# An antibody Fv against photosystem II protein PsbQ

The target was photosystem II protein PsbQ from Nostoc: MKSIFIGYLLALTLLTACSKAAPDRLTEELQTVKSWTATSKMVADAWVRGAVPKVYAKQTLNKAQQEFQTETDNIAQIESSTAIPQSYKLALLGHIKRLAKITEQMSTAVEQENYSVVSQRLGDLSQEGQTLDSQLPQQNKP

The starting Fv, numbered sequentially along each chain: VH: QVQLVQSGAEVKKPGASVKVSCKAFGYTFTSYYIHWVRQAPGQGLEWVGWIDPMIDETNYAQKFQGRVTMTRDTSISTAYMELSRLRSDDTAVYYCARHPISLGGFDIWGQGTMVTVSS VL: DIQMTQSPSSVSASVGDRVTIACRASESILKDLNWYQQRPGKAPQLLIYAASKLHSGVPSRFSGSGSGTDFTLTINSLQPEDFATYYCQQSVSFLNTFGGGTKLEIK

Here is the predicted structure of the unmutated complex.
């Protein structure tokens, strides 16, 4: 009985020590979302201004859309807690789903050379990105 | 002015459907969830569901699953709630309300739409 | 499902009184609780969100407190226009749930 109990405690301790805490994991996932949001804004703006080719802009926006989908899945798997309330997680997922939809629409509009739609969605992308920045935890200070 | 303006009162027979509209003014329609809440005469508030107008995602209270459909037309900044197979206990005032996708409460409400279901 | 229980269902008070309304959640909702005021024949209006934060334009005589399962709305120095029904609402689940309401009647 003591050996079995000690074995469970050691296994739990090792698993905890090897795994990233949920708040730190969430922060990393949100930084990935912020990075792809910034990349999407830059490439869409550059394409509208004639600074990058259509193929590059479309491919980058498609990749961003895929990464936003991956991030919704990753964040959904993070367990809710006092540090990560369910309402907060649902709000974040809502914004990221919007980012995914916006980049999908922008990629389609780039393929169609529809500058008006890309410019409109660029405005939407900027707005969702700013909202997401305001909802991130006070950032990690070294 | 930020406001939500709803369609007028409806009188329906049991078994019919009703579609209530909610038009947004003075803000970016797709930036906020729209919730629907009803109130039977002399009763409390009952949540029906929500729609995200940007991505057309919906969530309904279990009680209304299969009878309610929430839609929107972003070109005219309007949300809709359709309730089918009406019965007398669906008689209520139906409100739409705006909810920031971030944390917060329902900060702007429509004026309400009375739906009366009677023979 | 999270059930919200309000008490009392009604209260009579005089102008100038301090009134306290309670709201209890069937499980912890942290601070994900809102309060609404509904005057007769009108749509509800947001008073307090996140348990204790006053919505813009709400008089400072209104205050909210609590976390977890037990929440309180307090009205200090009751005014004639405070005659209304008050609802709490949890916003933590997929299903938003309102309390049953508290009718405040002024003597």
């Amino acid at each position: 009985m003591k050996s079995i109990f000690i074995g469970y405690l050691l296994a739990l301790t090792l698993l905890t020590a090897c795994s990233k805490a949920a708040p730190d994991r969430l922060t990393e996932e949100l930084q990935t979302v912020k990075s792809w949001t910034a990349t999407s804004k830059m490439v869409a703006d550059a394409w509208v201004r004639g600074a990058v080719p259509k193929v590059y802009a479309k491919q980058t926006l498609n990749k961003a859309q895929q990464e936003f989908q991956t991030e919704t899945d990753n964040i959904a798997q993070i367990e809710s807690s006092t540090a990560i309330p369910q309402s907060y997680k649902l709000a974040l997922l809502g914004h990221i789903k919007r980012l995914a939809k916006i980049t999908e629409q922008m990629s389609t509009a780039v393929e169609q050379e529809n500058y008006s739609v890309v410019s409109q969605r660029l405005g939407d992308l900027s707005q969702e990105g700013q909202t997401l920045d305001s909802q991130l935890p006070q950032q990690n200070k070294p | 002015q930020v406001q939500l303006v709803q369609s007028g009162a409806e009188v329906k027979k049991p078994g019919a459907s009703v579609k209530v509209s909610c038009k947004a003014f003075g803000y970016t329609f797709t930036s906020y969830y729209i919730h629907w809440v009803r109130q039977a005469p002399g009763q409390g508030l009952e949540w029906v569901g929500w729609i995200d107008p940007m991505i057309d995602e919906t969530n309904y209270a279990q009680k209304f699953q299969g009878r309610v459909t929430m839609t929107r037309d972003t070109s005219i900044s309007t949300a809709y709630m359709e309730l089918s197979r009406l019965r007398s206990d669906d008689t209520a005032v139906y409100y739409c309300a705006r909810h920031p996708i971030s944390l917060g409460g329902f900060d702007i409400w429509g004026q309400g739409t009375m739906v009366t279901v009677s023979s | 499902d999270i059930q919200m229980t309000q008490s009392p269902s009604s209260v009579s008070a005089s102008v100038g009184d301090r009134v306290t309304i309670a709201c209890r959640a069937s499980e912890s909702i942290l601070k994900d609780l809102n309060w609404y005021q509904q005057r007769p024949g009108k749509a509800p209006q947001l008073l307090i969100y996140a348990a204790s934060k006053l919505h813009s334009g709400v008089p400072s005589r209104f205050s909210g407190s609590g976390s977890g399962t037990d929440f309180t709305l307090t009205i200090n120095s009751l005014q004639p226009e405070d005659f209304a029904t008050y609802y709490c609402q949890q916003s933590v689940s997929f299903l938003n749930t309102f309390g049953g309401g508290t009718k405040l009647e002024i003597k």

Every structure and every verdict on binding here came from a computed prediction of the interface, and none was measured.

## The heavy-chain loops and light CDR1

Round 1 combined heavy S31E, Y32F and P53A. The serine had donated or accepted a hydrogen bond at target Q127, while the tyrosine and proline had only grazed target R98. Predicted affinity fell, and the starting design remained the running best. The variant could not be placed reliably on the target, so no contacts showed which substitution was responsible.

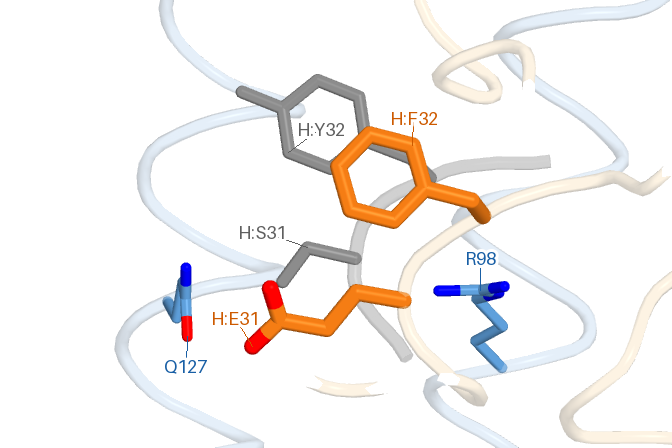
Heavy S31E and Y32F beside target R98 and Q127, with old side chains in gray, new ones in orange and target residues in blue. These views use one predicted model apiece and draw its polar contacts as dashes; the discussion ignores those that don't recur across predictions.

Round 2 made heavy S102F in CDR3, where the serine had rested against target Q135. Predicted affinity was essentially unchanged, and the substitution was not kept. The ring reached target A91, L92, H95, L132, Q135 and L136, and its backbone hydrogen-bonded to Q135. Heavy CDR1 gained contacts with target Q127 and T131, but heavy M54 parted from target E128. Gains and losses may have offset each other.

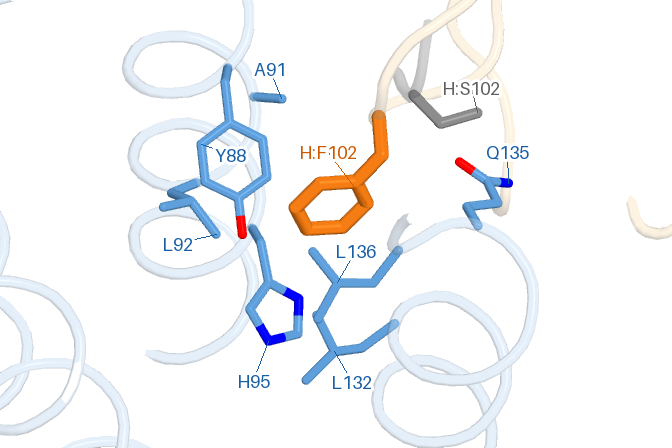
Heavy S102F among target Y88, A91, L92, H95, L132, Q135 and L136.

In round 3, heavy I101L replaced an isoleucine that lay against target G94, H95 and R98. Predicted affinity held level, leaving the running best as it was. Leucine met the same residues, which suggested that this stretch of helix accepted either branching pattern in an aliphatic side chain.

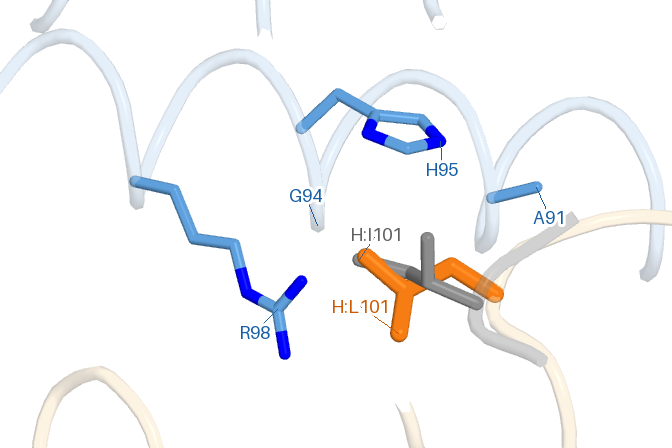
Heavy I101L beside target A91, G94, H95 and R98.

Round 4 paired heavy L103V with light D32T. The leucine had leaned on target S87 and Y88, and the aspartate had hydrogen-bonded to S87. The pair was expected to reduce affinity greatly, and no dependable binding geometry emerged. Shortening the leucine while removing the carboxylate may have loosened the hold of both chains on the same target serine.

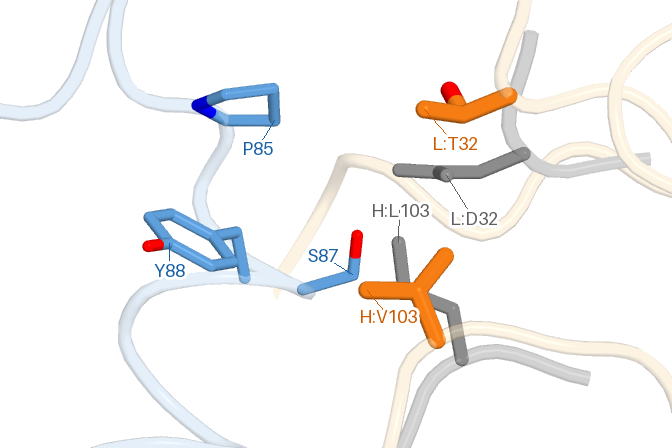
Heavy L103V and light D32T near target P85, S87 and Y88.

Round 5 tested heavy S31D alone, replacing the hydrogen-bond partner of target Q127. Predicted affinity fell, and the variant's position on the target was uncertain. Because target Q127 adjoins the acidic E128, charge repulsion was a plausible cause, and one that would also fit the glutamate of round 1.

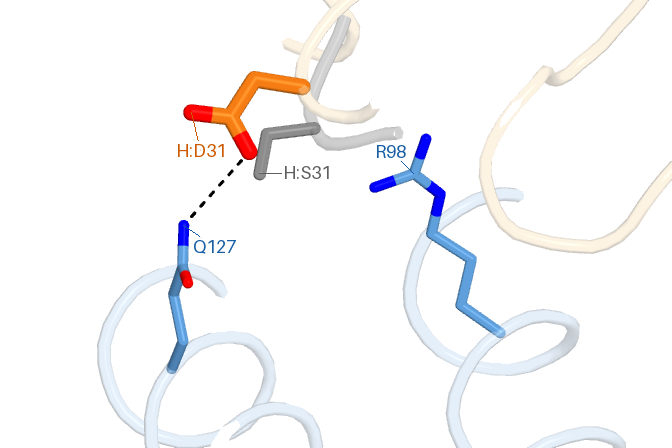
Heavy S31D with target R98 and Q127.

Round 6 joined heavy D52S to heavy I101L. The aspartate had formed a salt bridge with target R98, and the isoleucine had touched target G94, H95 and R98. Predicted affinity fell steeply, with no trustworthy model of the complex. Since the leucine alone had been neutral, the likelier cause was the loss of the negative charge that complemented the arginine.

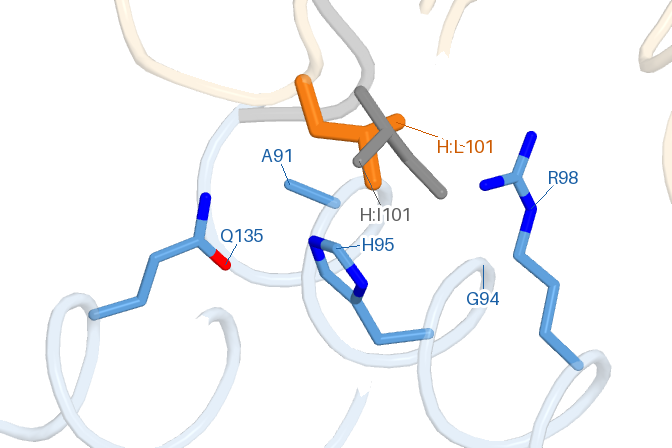
Heavy I101L, with the variant laid onto the earlier design's pose, near target A91, G94, H95, R98 and Q135.

Round 7 introduced heavy Y32N and light D32F, altering a marginal neighbor of target R98 and the hydrogen-bond partner of target S87. A large fall in predicted affinity followed, and the new contacts could not be established. Phenylalanine cannot reproduce a carboxylate's hydrogen bonding, which offered one explanation, although the lost heavy-chain ring may also have mattered.

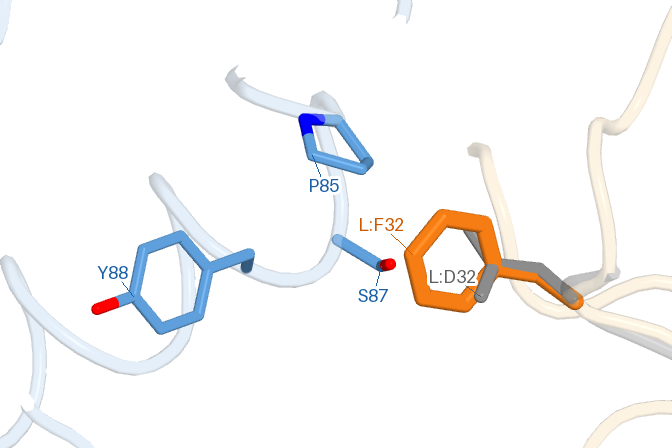
Light D32F, superimposed on the earlier design's pose, beside target P85, S87 and Y88.

## Heavy CDR3 and the light-chain rim

Round 8 brought together heavy I101L, light K31T and light S91T. The isoleucine had sat against target G94, H95 and R98, the lysine had made no lasting contact, and the serine had brushed target S87. Predicted affinity rose, and the variant became the running best, carrying all three substitutions forward.

Heavy L101 kept the isoleucine's partners, light T31 skimmed target P85, and light T91 lightly met target S87 and L90. The salt bridge from heavy E57 to target K97 disappeared. These contacts did little to explain the gain. Given round 3, it probably involved one or both threonines, perhaps acting together with the leucine.

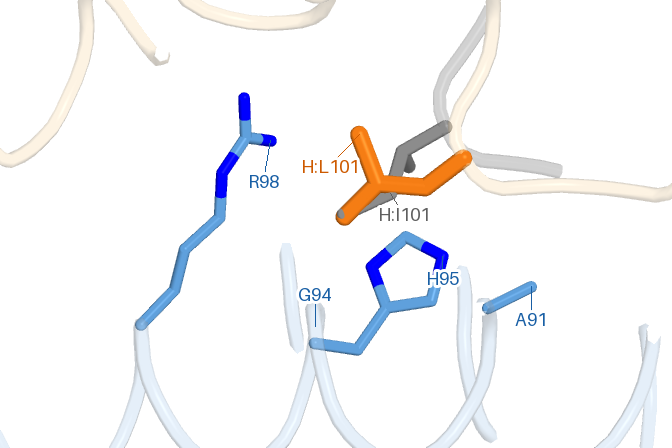
Heavy I101L against target A91, G94, H95 and R98.

## Heavy CDR2 and its neighbors around target R98

Round 9 installed three aromatic residues through heavy M54Y, I55F and L103Y. In the running best, the methionine lay against target R98 and E128, the isoleucine against target R98 and K101, and the leucine against target S87. The set was expected to reduce affinity sharply and gave no convincing placement. The rings may have been too bulky for sites that had held aliphatic chains.

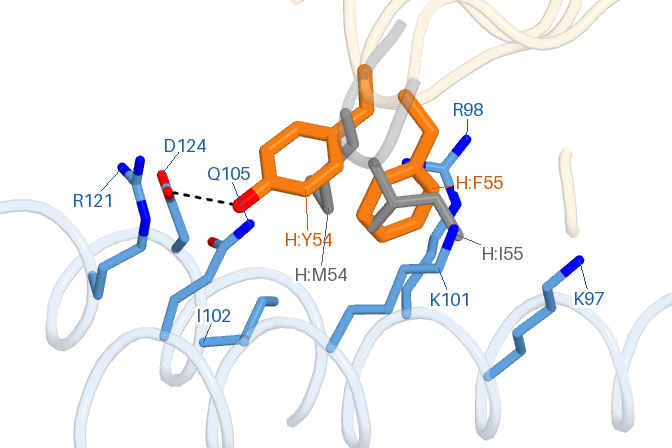
Heavy M54Y and I55F among target K97, R98, K101, I102, Q105, R121 and D124.

In round 10, heavy M54Y accompanied heavy S31L, changing the methionine beside target R98 and E128 and the serine bonded to target Q127. Predicted affinity fell. Heavy L31 still touched Q127, but without the hydrogen bond. Heavy Y54 met target R98, I102 and D124, hydrogen-bonding to D124 while giving up E128, and heavy S102 regained its contact with target Q135. The new interactions apparently did not repay those lost, though neither substitution could be singled out.

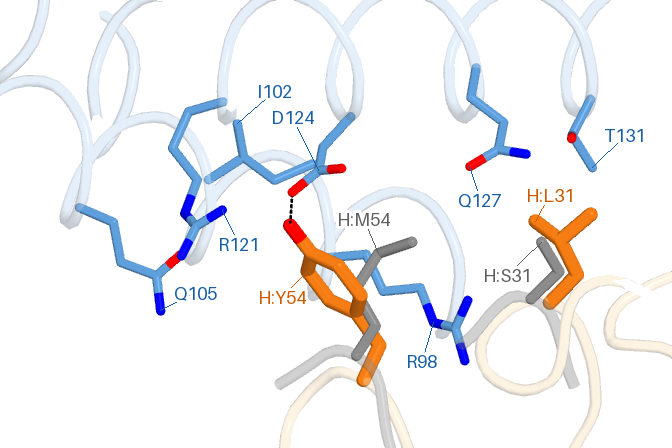
Heavy M54Y and S31L with nearby target residues, including R98, I102, D124 and Q127.

Round 11 combined heavy M54R and I55F with light D32F. The heavy pair had covered target R98, K101 and E128, while the aspartate had hydrogen-bonded to the side chain of target S87 and the backbone of Q86 and S87. Predicted affinity fell a long way, and the binding geometry was unresolved. Placing an arginine beside target R98 could have been costly, as could removing the light chain's polar anchor.

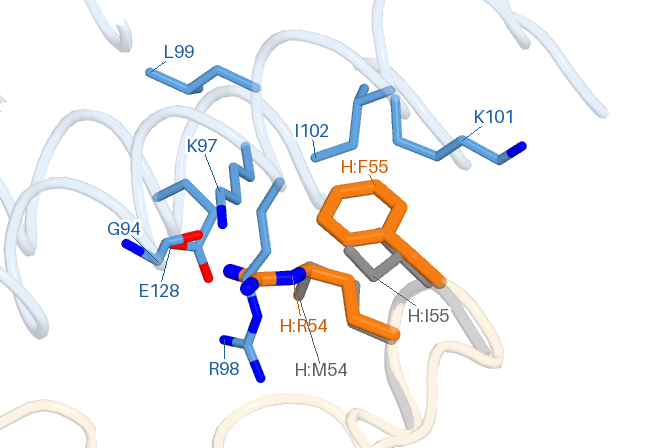
Heavy M54R and I55F, overlaid on the earlier design's pose, near target residues including K97, R98, K101 and E128.

Round 12 coupled heavy M54Y, at the contact with target R98 and E128, to heavy P100N, at a CDR3 proline with no persistent target partner. The outcome was a severe fall in predicted affinity, without a reliable complex to inspect. Proline restricts the backbone, so its removal may have unsettled the loop. Every variant bearing heavy Y54 had lost ground, but none had tested it alone.

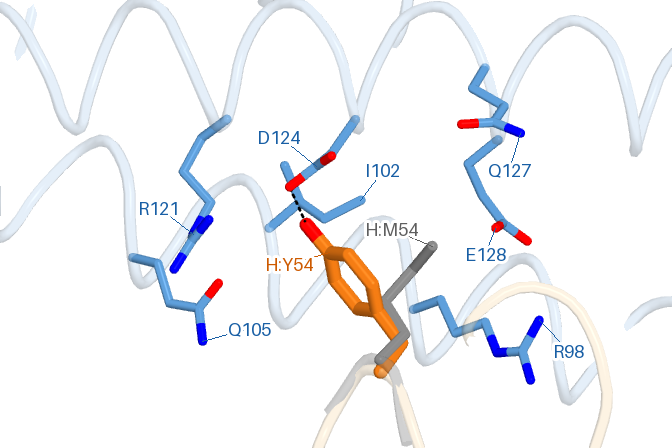
Heavy M54Y amid target R98, I102, Q105, R121, D124, Q127 and E128.

## Heavy CDR1 and surrounding positions

Round 13 made heavy S31R and G105A. The serine had been bonded to target Q127, and the glycine had no regular contact with the target. Together they were expected to enhance affinity, and both entered the running best.

Heavy R31 lay along target Q127 and hydrogen-bonded to it, while its backbone bonded to target R98. Heavy A105 made no steady contact, and heavy L101 exchanged target R98 for A91. A long, positively charged donor plausibly suited a site where acidic residues had fared poorly. Alanine might equally have stiffened CDR3, so the credit could not be divided.

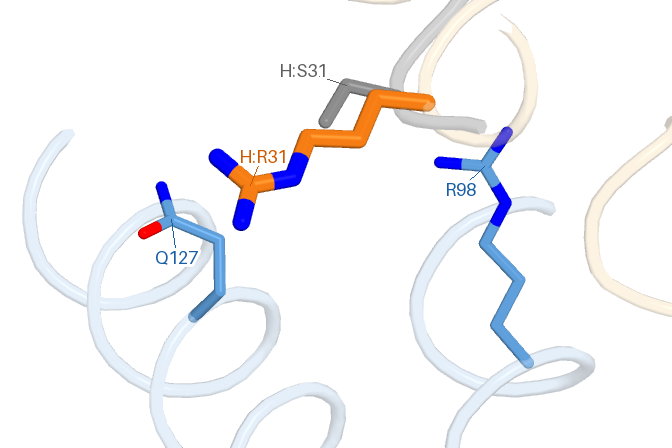
Heavy S31R beside target R98 and Q127.

Round 14 consisted of heavy Y33Q, at a tyrosine that made only glancing contact with target G94 and R98. Predicted affinity fell. The glutamine retained a faint touch on R98 alone. So small a change in contact hardly accounted for the result, and the ring may instead have helped to support the neighboring loops.

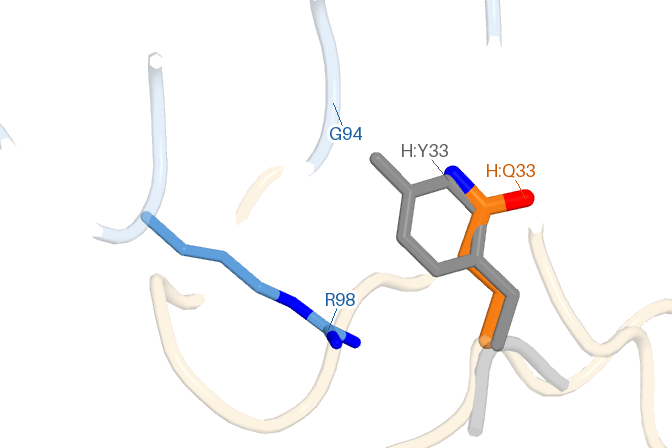
Heavy Y33Q near target G94 and R98.

Round 15 applied heavy Y32E, heavy I55W and the reversion light T91S. The tyrosine had skirted target R98, the isoleucine had pressed against target R98 and K101, and the threonine had grazed target S87 and L90. This combination was expected to reduce affinity substantially, and its orientation on the target remained in doubt. Crowding by tryptophan would fit the earlier variants with heavy F55, but either companion substitution could have contributed.

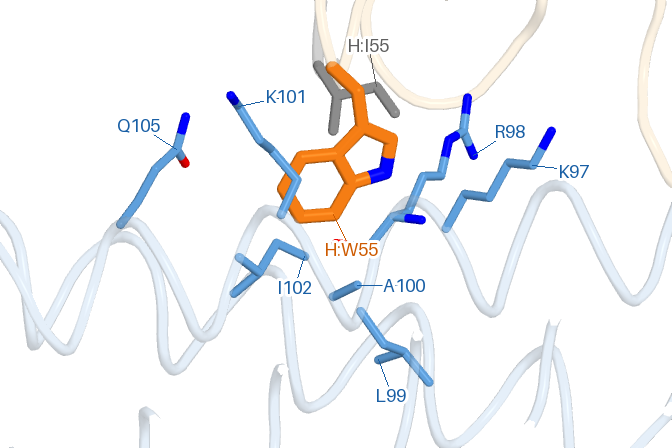
Heavy I55W, set onto the earlier design's pose, alongside target K97, R98, L99, A100, K101, I102 and Q105.

## The tips of heavy CDR3 and CDR2

Round 16 applied heavy S102F to the running best, in which the serine only just reached target Q135. Predicted affinity rose greatly, and the substitution was carried forward. The ring settled against target Y88, A91, L92, H95, T131 and Q135, probably burying helical surface that a serine was too small to cover.

The same substitution had been neutral in round 2. This time no contact elsewhere was lost, and heavy M54 stayed against target E128. The substitutions retained from rounds 8 and 13 may have positioned the loop to accommodate the ring, although which of them mattered was not isolated.

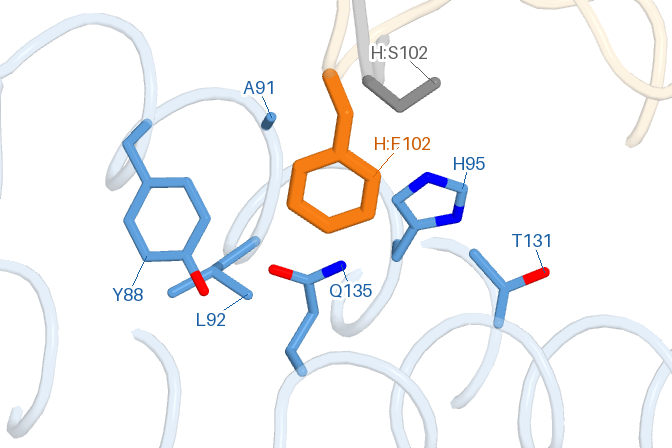
Heavy S102F among target Y88, A91, L92, H95, T131 and Q135.

Round 17 made heavy M54Q. The methionine had rested on target R98 and E128, with its backbone hydrogen-bonded to target R121. Predicted affinity fell, so methionine was retained. Glutamine still met R98 and formed a hydrogen bond to target D124, but it lost E128 and R121. As in round 10, a bond to D124 came with a poorer result, suggesting that flexible, nonpolar packing was worth more here.

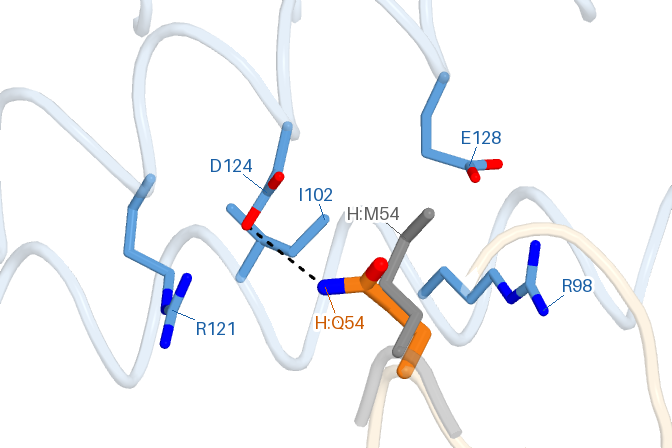
Heavy M54Q with target R98, I102, R121, D124 and E128.

## The interface as a whole

The best design overall came from round 16: VH: QVQLVQSGAEVKKPGASVKVSCKAFGYTFTRYYIHWVRQAPGQGLEWVGWIDPMIDETNYAQKFQGRVTMTRDTSISTAYMELSRLRSDDTAVYYCARHPLFLGAFDIWGQGTMVTVSS VL: DIQMTQSPSSVSASVGDRVTIACRASESILTDLNWYQQRPGKAPQLLIYAASKLHSGVPSRFSGSGSGTDFTLTINSLQPEDFATYYCQQTVSFLNTFGGGTKLEIK

It carried heavy S31R, I101L, S102F and G105A with light K31T and S91T, and its predicted affinity stood far above that of the start.

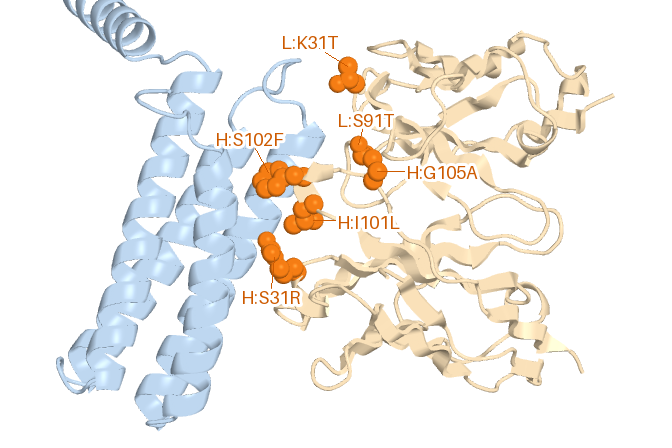
The whole final complex, with the target in pale blue, the binder in pale orange and side chains that differ from the start as orange spheres.

The predictions favored a binder that surrounded target R98 with complementary charge and nonpolar packing. Acidic heavy D52 supplied the salt bridge, the backbones of heavy T30 and R31 added hydrogen bonds, and heavy M54 and I55 lay against the arginine. Nearby, heavy E57 again paired with target K97 in the final complex.

Around target A91 and H95, the preference was for an aliphatic residue at heavy 101 and, in the company of the other retained substitutions, phenylalanine at heavy 102. At target Q86 and S87, it was for the hydrogen-bonding carboxylate of light D32. Nonpolar light L30, V92 and F94 completed that side, meeting target S80 and S81, Q86, and L90, respectively.

Single substitutions argued against aspartate at heavy 31 and glutamine at heavy 33 or 54. Combined substitutions argued, less directly, against aromatic bulk at heavy 54 and 55 and against replacing heavy Y32, D52, P100 or L103, or light D32. On the whole, the predictions favored covering more of the target only where the contacts around its R98 and S87 stayed largely intact.